How do you grip a surface where charged side chains, greasy ones and exposed backbone all lie side by side? That was the problem posed by a patch of strand and helix on a NIPSNAP domain-containing protein from Bacteroidota. Covering nonpolar atoms pays, but polar groups that lose their water need new partners.

Here is the target's sequence: MAFHNKETSIESPIHQLRIYQVPKENRMVFHERFRDHAHRIMKKYGFNIVSIWESNFNNKVEFVYLLEWKDKKTMENAWKNFMADQEWKDIKKESSKIHGTFVENIEDRTLMLTDYSPQKKLLKE

And here is the starting nanobody: QVQLVESGGGLVQPGRSLRLSCAASGYTVGLNYMAWYRQAPGKQRELVASIDNNGDTNYADSVKGRFTISRDNGKNTVYLQMNSLKPEDTAVYYCNVNYDDYWGQGTQVTVSS

The two are predicted to dock like this:
């Protein structure tokens, strides 16, 4: 099977899949924090969210979202700046005081498009 | 629950080597973005090396060719092999997962004659 990841990735975006395992008791407050705060602040730092999903796996709620990035350096800089944002840090600190630990596990996967993917860019320009 | 524990720092002479270790619990190192940062006195914390779920690595220009990030999935541990150490590598080194703004105590590396 041919794999063109070097040649196509020069102009192809990369994608980042985030999977959070969320205790059931924290499901609503986790979604509220993401919907009302994280999403807005992420946009300030150039995050490009393709879609946000929820599923159930092994008796846990899974919160899943996919990001599209121009390149890896852009992704890394955006995350660094987002995680250093004072409003976001304050929101996380306050949430933790009220509800404890929100998330039991996180997976963070950088994904590279294959040359046979039906779409080469998931977000419209 | 989630803990990252750095070790392997020390005092060494220029030109020598050290290997730093980051033992992770609560994260599977092979399924996450793992990184080493460092912070010298009076300076901002800076990215040194990273490795993603695909095994793709990045390095700060100042350490390319001298430092190597790697992992051992069986031990759920990330490493930083630091060769040809220079005085400017002196810093506290921190392991990090998924760009998180959580920082442990780190491990001190001091390079001096």
């Amino acid at each position: 099977m041919a794999f063109h990841n070097k040649e196509t990735s020069i102009e192809s975006p990369i994608h980042q899949l985030r999977i959070y395992q969320v205790p059931k008791e924290n499901r609503m407050v986790f979604h509220e924090r993401f919907r009302d705060h994280a999403h807005r602040i992420m946009k300030k730092y150039g995050f490009n969210i393709v879609s946000i999903w929820e599923s159930n796996f092994n008796n846990k709620v899974e919160f899943v979202y996919l990001l599209e990035w121009k390149d890896k350096k852009t992704m890394e800089n955006a995350w660094k700046n987002f995680m250093a944002d004072q409003e976001w840090k304050d929101i996380k600190k306050e949430s933790s005081k009220i509800h404890g630990t929100f998330v039991e596990n996180i997976e963070d996967r950088t994904l590279m498009l294959t040359d046979y993917s039906p779409q080469k860019k998931l977000l419209k320009e | 629950q989630v803990q990252l524990v750095e070790s392997g720092g020390g005092l060494v002479q220029p030109g020598r080597s050290l290997r730093l270790s980051c033992a992770a619990s609560g994260y599977t190192v092979g399924l996450n973005y793992m990184a080493w940062y460092r912070q010298a006195p009076g300076k901002q914390r800076e990215l040194v090396a990273s490795i993603d779920n695909n095994g793709d690595t990045n390095y700060a220009d100042s350490v390319k060719g001298r430092f190597t990030i790697s992992r051992d999935n069986g031990k759920n541990t990330v490493y930083l092999q630091m060769n040809s150490l220079k005085p400017e590598d002196t810093a506290v080194y921190y392991c990090n997962v998924n760009y998180d703004d959580y920082w442990g105590q780190g491990t001190q590396v001091t390079v001096s004659s």

Residues are numbered sequentially along each chain, without an antibody scheme. Every structure, and every verdict on whether a swap strengthened, weakened or preserved binding, came from computation rather than measurement. Swapped residues always belong to the nanobody, and the residues they touched belong to the target.

We begin in CDR1 with Tyr27→Leu, where the tyrosine had only grazed the target's Asn105 and Ile106. The result was a predicted gain, and this variant became the current lead. Leu27 made no lasting contact, but the nanobody's Asn98 now lay against Ile106 and hydrogen-bonded to its backbone, so the benefit was probably indirect.

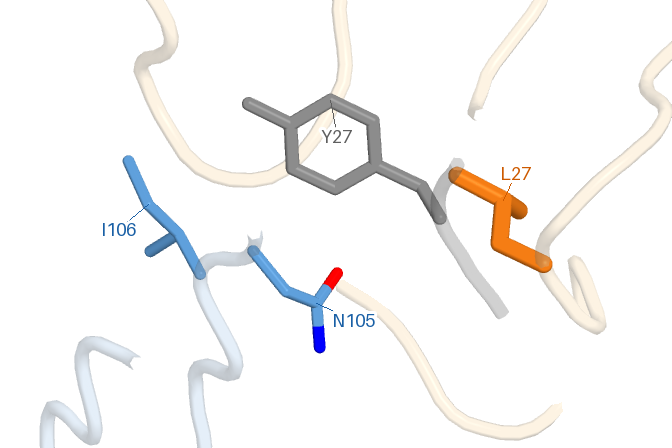
Tyr27→Leu beside Asn105 and Ile106, with the old side chain gray, the new one orange and target residues blue. Dashes in these pictures mark polar contacts in a single prediction; the text follows the consensus of the predictions, so the two can differ.

Next came Asn58→Lys in CDR2, with Tyr99→Gly and Asp101→Ser in CDR3. Asn58 had hydrogen-bonded to the target's Glu76, Tyr99 had rested on Trp79, Met83 and Asp108, and Asp101 had formed a salt bridge with Lys92. The combination was predicted to be very damaging. No reliable pose emerged, though giving up a ring and a charge pair together may have removed too much support.

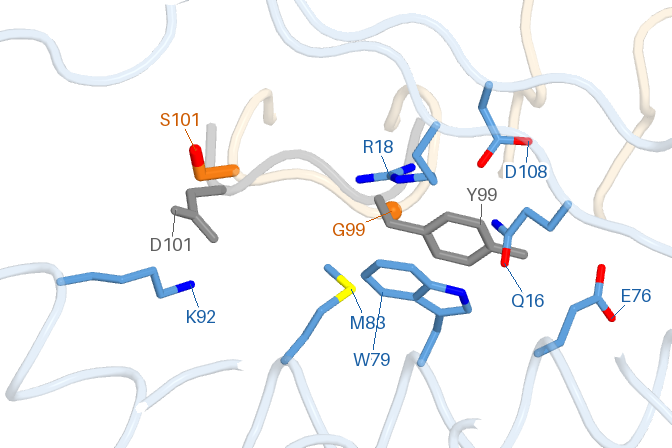
Tyr99→Gly and Asp101→Ser, overlaid on the earlier pose, near the target's Trp79, Met83 and Lys92.

Another variant paired Tyr33→Glu in CDR1 with Tyr99→Val, replacing a hydrogen-bond partner of the target's Glu76 and the ring against Trp79. It was predicted to bind far more weakly. It could not be placed with confidence, but an acid facing Glu76 would plausibly be repelled.

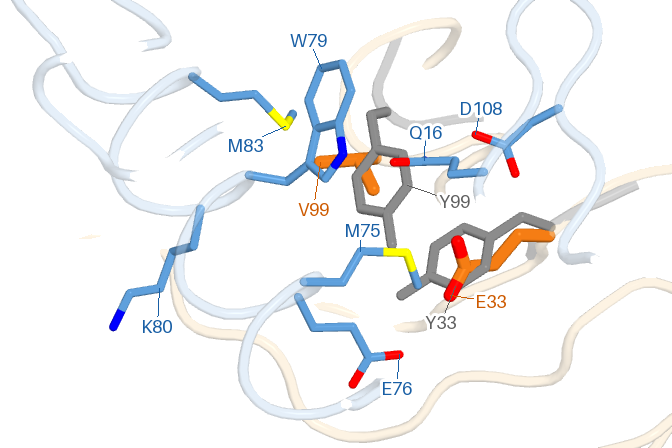
Tyr33→Glu and Tyr99→Val, overlaid on the earlier pose, near the target's Glu76, Trp79 and Asp108.

Asp52→Trp with Tyr99→Leu exchanged that same ring, along with a CDR2 acid paired with the target's Lys72. A large predicted loss followed, with no trustworthy pose. The missing salt bridge, the bulk of tryptophan or the change at position 99 could each have contributed.

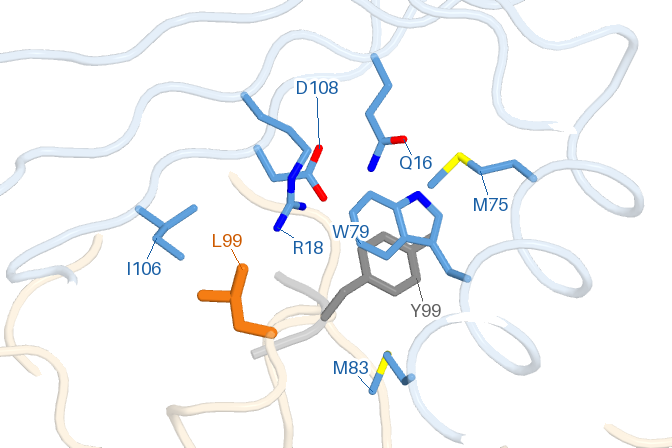
Tyr99→Leu among the target's Arg18, Trp79, Met83 and Asp108.

Then came Asn32→Glu in CDR1 and Asn98→Val in CDR3. Asn32 had only brushed the target's Ile106 and Arg109, while Asn98 had hydrogen-bonded to Arg18 and the backbone of Ile106. These swaps were predicted to be very harmful, and left the pose uncertain. Valine has no side-chain amide to offer a backbone, and glutamate may have sat badly near the target's acidic Glu107 and Asp108.

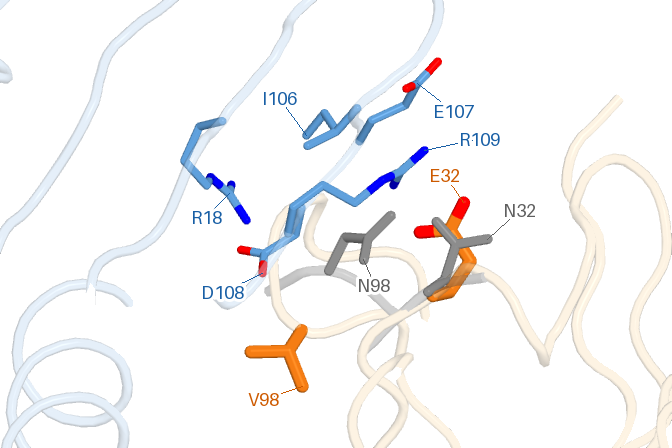
Asn32→Glu and Asn98→Val, overlaid on the earlier pose, near the target's Arg18, Ile106 and Asp108.

Tyr33→Arg with Tyr99→Asn revisited the tyrosines that lay against the target's Glu76 and Trp79. This variant was predicted to bind more tightly and became the current lead. Both new residues touched only lightly, Arg33 at Glu76 and Asp108, and Asn99 around Trp79. But the nanobody shifted: its Leu27 reached Ile106, and its Leu31 met Glu107 and paired backbone to backbone with Asp108. A positive charge near two acids may have favored this seating along the strand. Evidently the ring at position 99 was dispensable in this company.

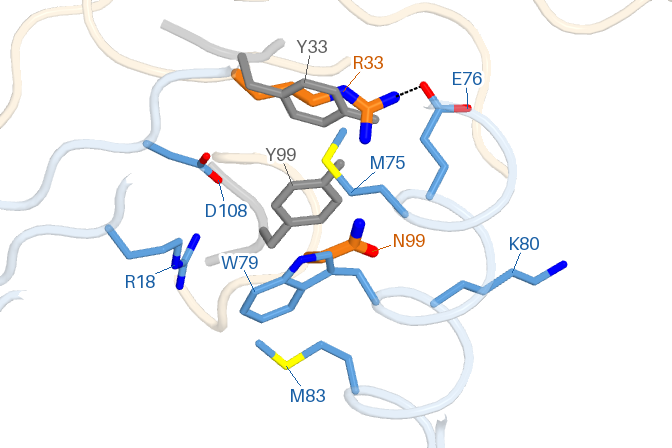
Tyr33→Arg and Tyr99→Asn with the target's Glu76, Trp79, Met83 and Asp108.

A single swap, Asp101→Glu, lengthened the acid that paired with the target's Lys92. It brought a predicted loss. Glu101 merely skimmed Met83 and Lys92, and the salt bridge was gone. Since the charge was unchanged, reach and geometry were the likely issue.

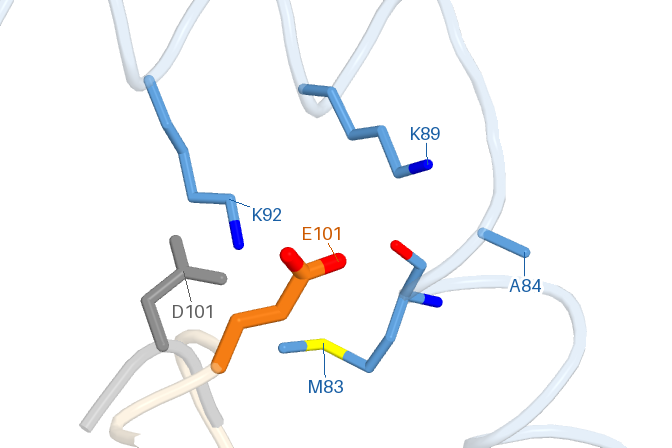
Asp101→Glu near the target's Met83, Lys89 and Lys92.

The next variant combined Leu31→Phe, Asn58→Leu and Tyr102→Gly, one in each CDR. Leu31 had lain against the target's Glu107 and Arg109 while bonding to Asp108, Asn58 had grazed Glu76, and Tyr102 had covered Ile106. Together the swaps were predicted to be harmful. Phe31 lost the backbone bond, Leu58 made only faint contact, and Gly102 made none that lasted. The nanobody's Asp100 also let go of Arg18 and Tyr20, suggesting that both CDR1 and CDR3 had loosened.

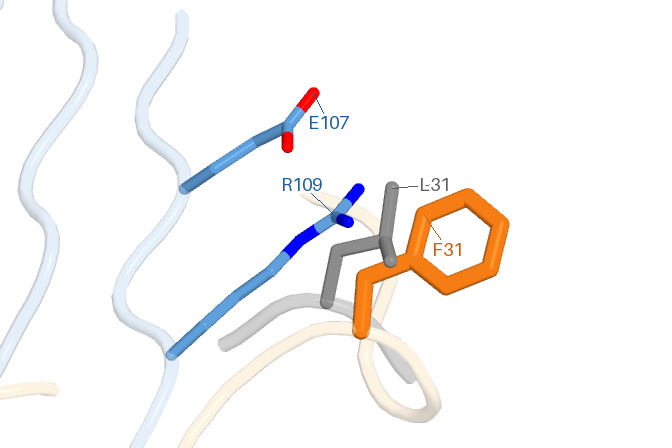
Leu31→Phe beside the target's Glu107 and Arg109.

Gly26→Thr in CDR1, Asp56→Gln in CDR2 and Asn99→Phe all replaced lightly engaged residues, near the target's Asn105, Lys72 and Trp79 respectively. The variant was predicted to bind more weakly. Thr26 and Gln56 added little contact, while Phe99 settled against Glu76, Trp79 and Asp108. However, the nanobody's Leu27 and Leu31 lost strand contacts, including the backbone pairing with Asp108. The ring's new packing apparently did not make up for that.

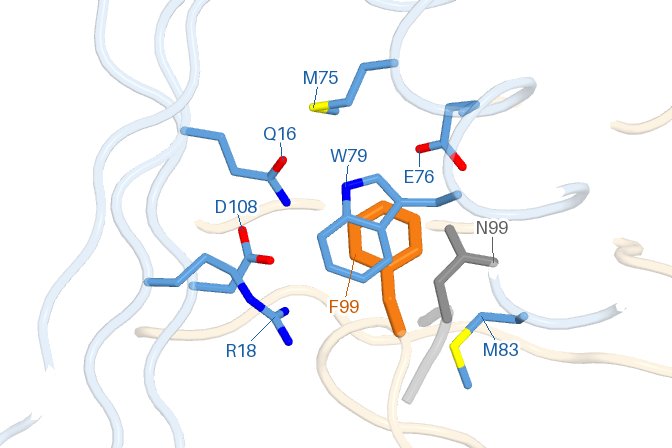
Asn99→Phe among the target's Glu76, Trp79 and Asp108.

Now consider Leu31→Arg, Asn54→Leu and Asn98→Met. Leu31 had been flanked by the target's Glu107 and Arg109, Asn54 in CDR2 had bonded to the backbone of Thr110, and Asn98 by then had no stable partner. The set was predicted to be advantageous, and all three swaps entered the current lead. Arg31 kept leucine's contacts and added a salt bridge to Glu107, Leu54 lay on Thr110 and Met112, and Met98 brushed Asp108. The nanobody's Arg33 also gained a salt bridge to Asp108. Arginine probably suited position 31 because its long stem could pack while its tip reached an acid, though no swap here was tested alone.

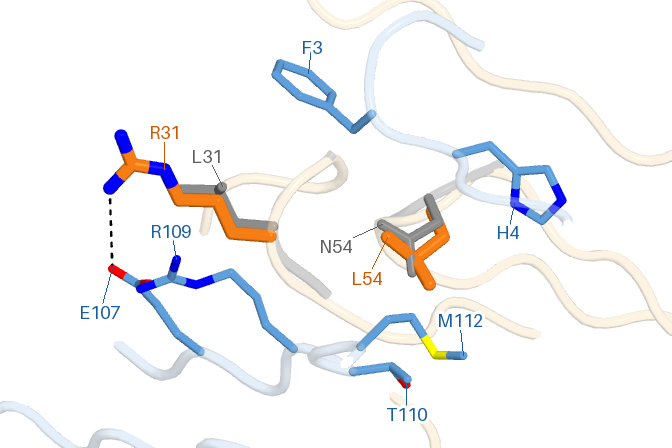
Leu31→Arg and Asn54→Leu with the target's Glu107, Arg109, Thr110 and Met112.

Asn32→Gly, Leu54→Ile and Asn99→Tyr followed. Asn32 had bonded to the target's backbone at Ile106 and Asp108, Leu54 had covered Thr110 and Met112, and Asn99 had contacted Arg18 and Trp79. The swaps were predicted to be tolerated, with little net change, and the current lead stayed. Gly32 lost those bonds, Ile54 kept only Thr110, and Tyr99 kept Trp79. New hydrogen bonds from the nanobody's Asp52 to Thr110 and from its Asn58 to Lys72 may have compensated.

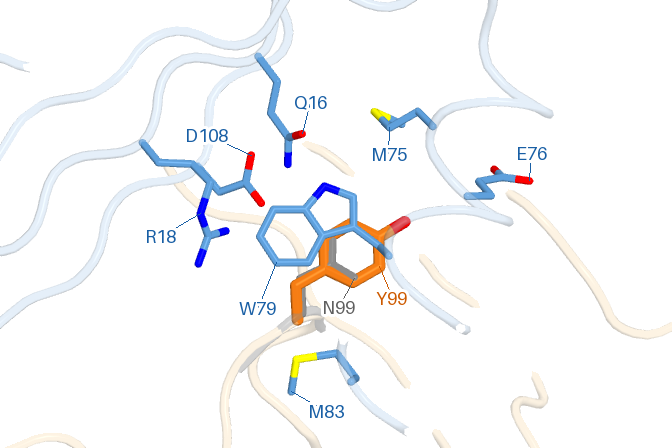
Asn99→Tyr near the target's Arg18, Trp79 and Met83.

In CDR3, Val97→Tyr and Tyr102→Leu changed two residues resting on the target's Ile106, with Tyr102 also reaching Val103. The predicted loss was large. Tyr97 still met Ile106, but Leu102 found no steady partner and the pose moved. The nanobody's Arg31 lost its backbone bond to Asp108 and approached the like-charged Arg109. Reshaping this nonpolar contact seems to have pushed CDR1 out of register.

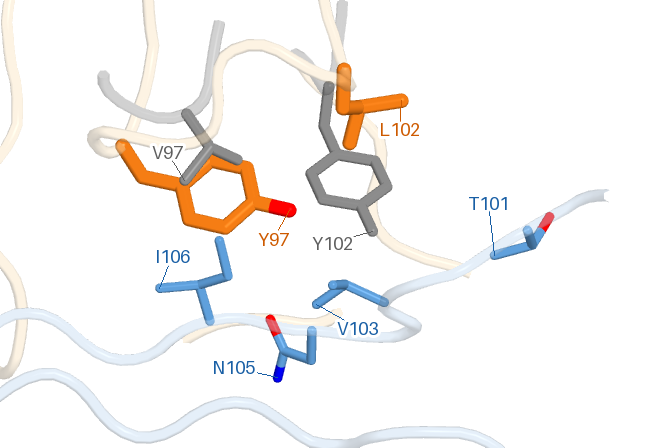
Val97→Tyr and Tyr102→Leu beside the target's Val103 and Ile106.

Gly26→Ile came with Arg33→Asp. The glycine had skimmed the target around Asn105, while the arginine had touched Met75, paired with Asp108 and hydrogen-bonded to Thr110. This variant was predicted to bind much more weakly. Ile26 held nothing consistently. Asp33 made hydrogen bonds to the strand but put its charge beside Asp108, and the nanobody's Arg31 moved close to Arg109. Repulsion probably outweighed the new bonds, which would fit the earlier result with Glu33.

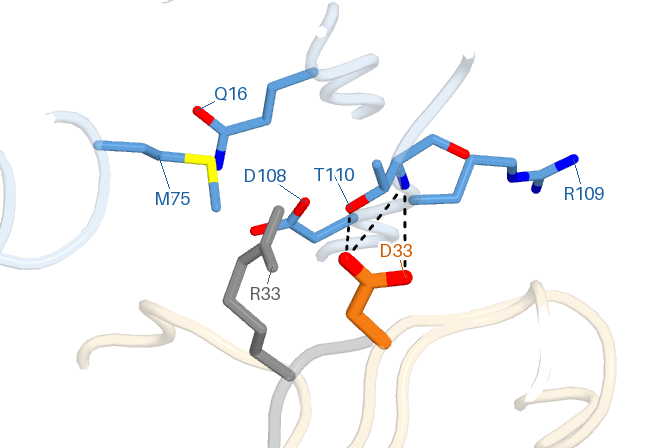
Arg33→Asp with the target's Met75, Asp108, Arg109 and Thr110.

Leu27→Glu and Tyr102→Trp replaced a leucine lying on the target's Ile106 and the tyrosine spanning Val103 and Ile106. The pair was predicted to be severely damaging. Neither newcomer kept a stable contact, the pose shifted, and the nanobody's Arg31 again lost its pairing with Asp108. Either a charge beside a nonpolar patch or an oversized ring could have unseated it.

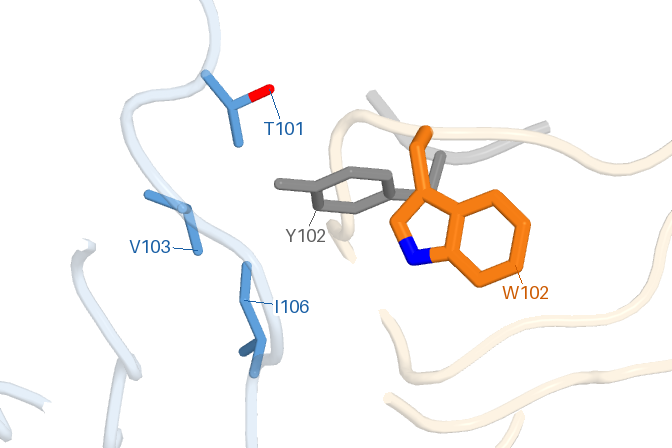
Tyr102→Trp near the target's Thr101, Val103 and Ile106.

Another variant carried Gly26→Leu, Asn53→Lys and Asp100→Tyr. Gly26 had lightly met the target near Asn105, and Asn53 in CDR2 had leaned on Arg109 and bonded to the backbone of Thr110. Asp100 in CDR3 had paired with Arg18, bonded to Tyr20 and touched Ile106. The outcome was a heavy predicted loss. With no dependable pose the cause remained open, although lysine beside Arg109 was a reasonable suspect.

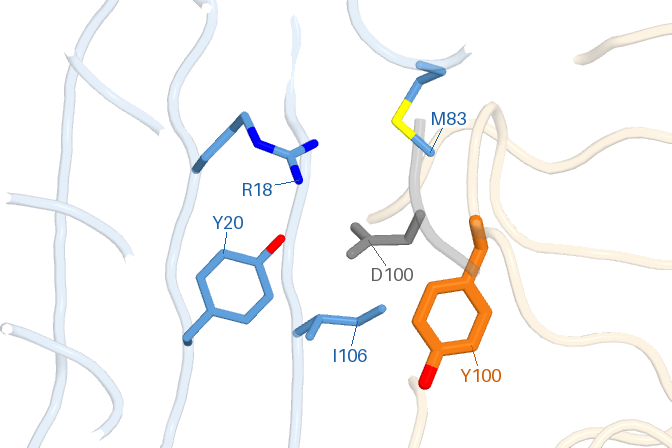
Asp100→Tyr, overlaid on the earlier pose, near the target's Arg18, Tyr20 and Ile106.

Gly26→Gln with Asp100→Ser replaced that same glycine near the target's Asn105 and the acid that held Arg18 and Tyr20. The swaps were predicted to be helpful and were carried forward. Gln26 bonded through its backbone to Asn105, while Ser100 only grazed Met83 and Ile106. The nanobody's Val2 now met Asn105 and its Tyr102 bonded to the backbone of Val103, although its Leu27 and Val97 left Ile106. The new bonds may have repaid the lost salt bridge, but the contacts did not fully explain the gain.

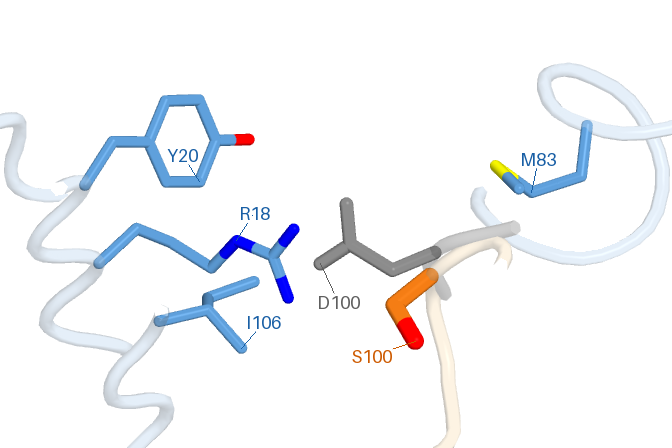
Asp100→Ser among the target's Arg18, Tyr20, Met83 and Ile106.

That variant was the best overall, and was predicted to bind far more tightly than the start. Its confidently modelled complex carried Gly26→Gln, Tyr27→Leu, Leu31→Arg, Tyr33→Arg, Asn54→Leu, Asn98→Met, Tyr99→Asn and Asp100→Ser.

Here is its sequence: QVQLVESGGGLVQPGRSLRLSCAASQLTVGRNRMAWYRQAPGKQRELVASIDNLGDTNYADSVKGRFTISRDNGKNTVYLQMNSLKPEDTAVYYCNVMNSDYWGQGTQVTVSS

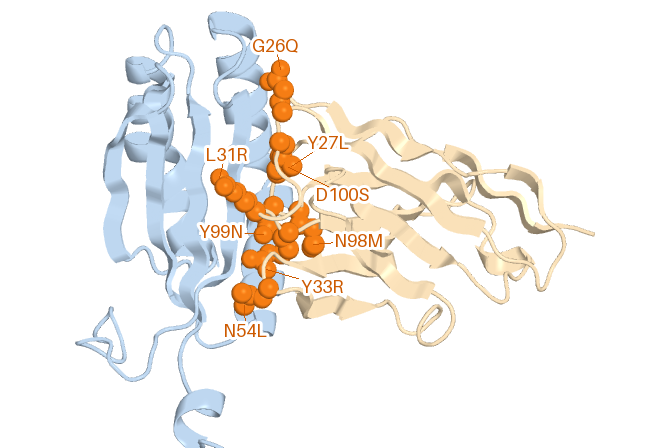
The whole final complex, with the target pale blue, the nanobody pale orange and side chains that differ from the start as orange spheres.

So what did this target want? The predictions favored a nanobody seated along the target's strand from Glu104 to Thr110, with binder position 31 paired backbone to backbone with Asp108. Arginines at binder positions 31 and 33 answered the target's Glu107 and Asp108, asparagines at 32 and 53 bonded to its backbone, and a nonpolar residue at 54 covered Thr110. In CDR3, they favored tyrosine at 102 against the target's Ile106, the short acid at 101 for Lys92, and small polar residues at 99 and 100.

Most swaps came in groups, so these preferences remain largely inferences. With that caution, the predictions argued against an acid at binder position 33, a longer acid at 101, replacing Tyr102, and any extra packing bought at the cost of the register along the strand.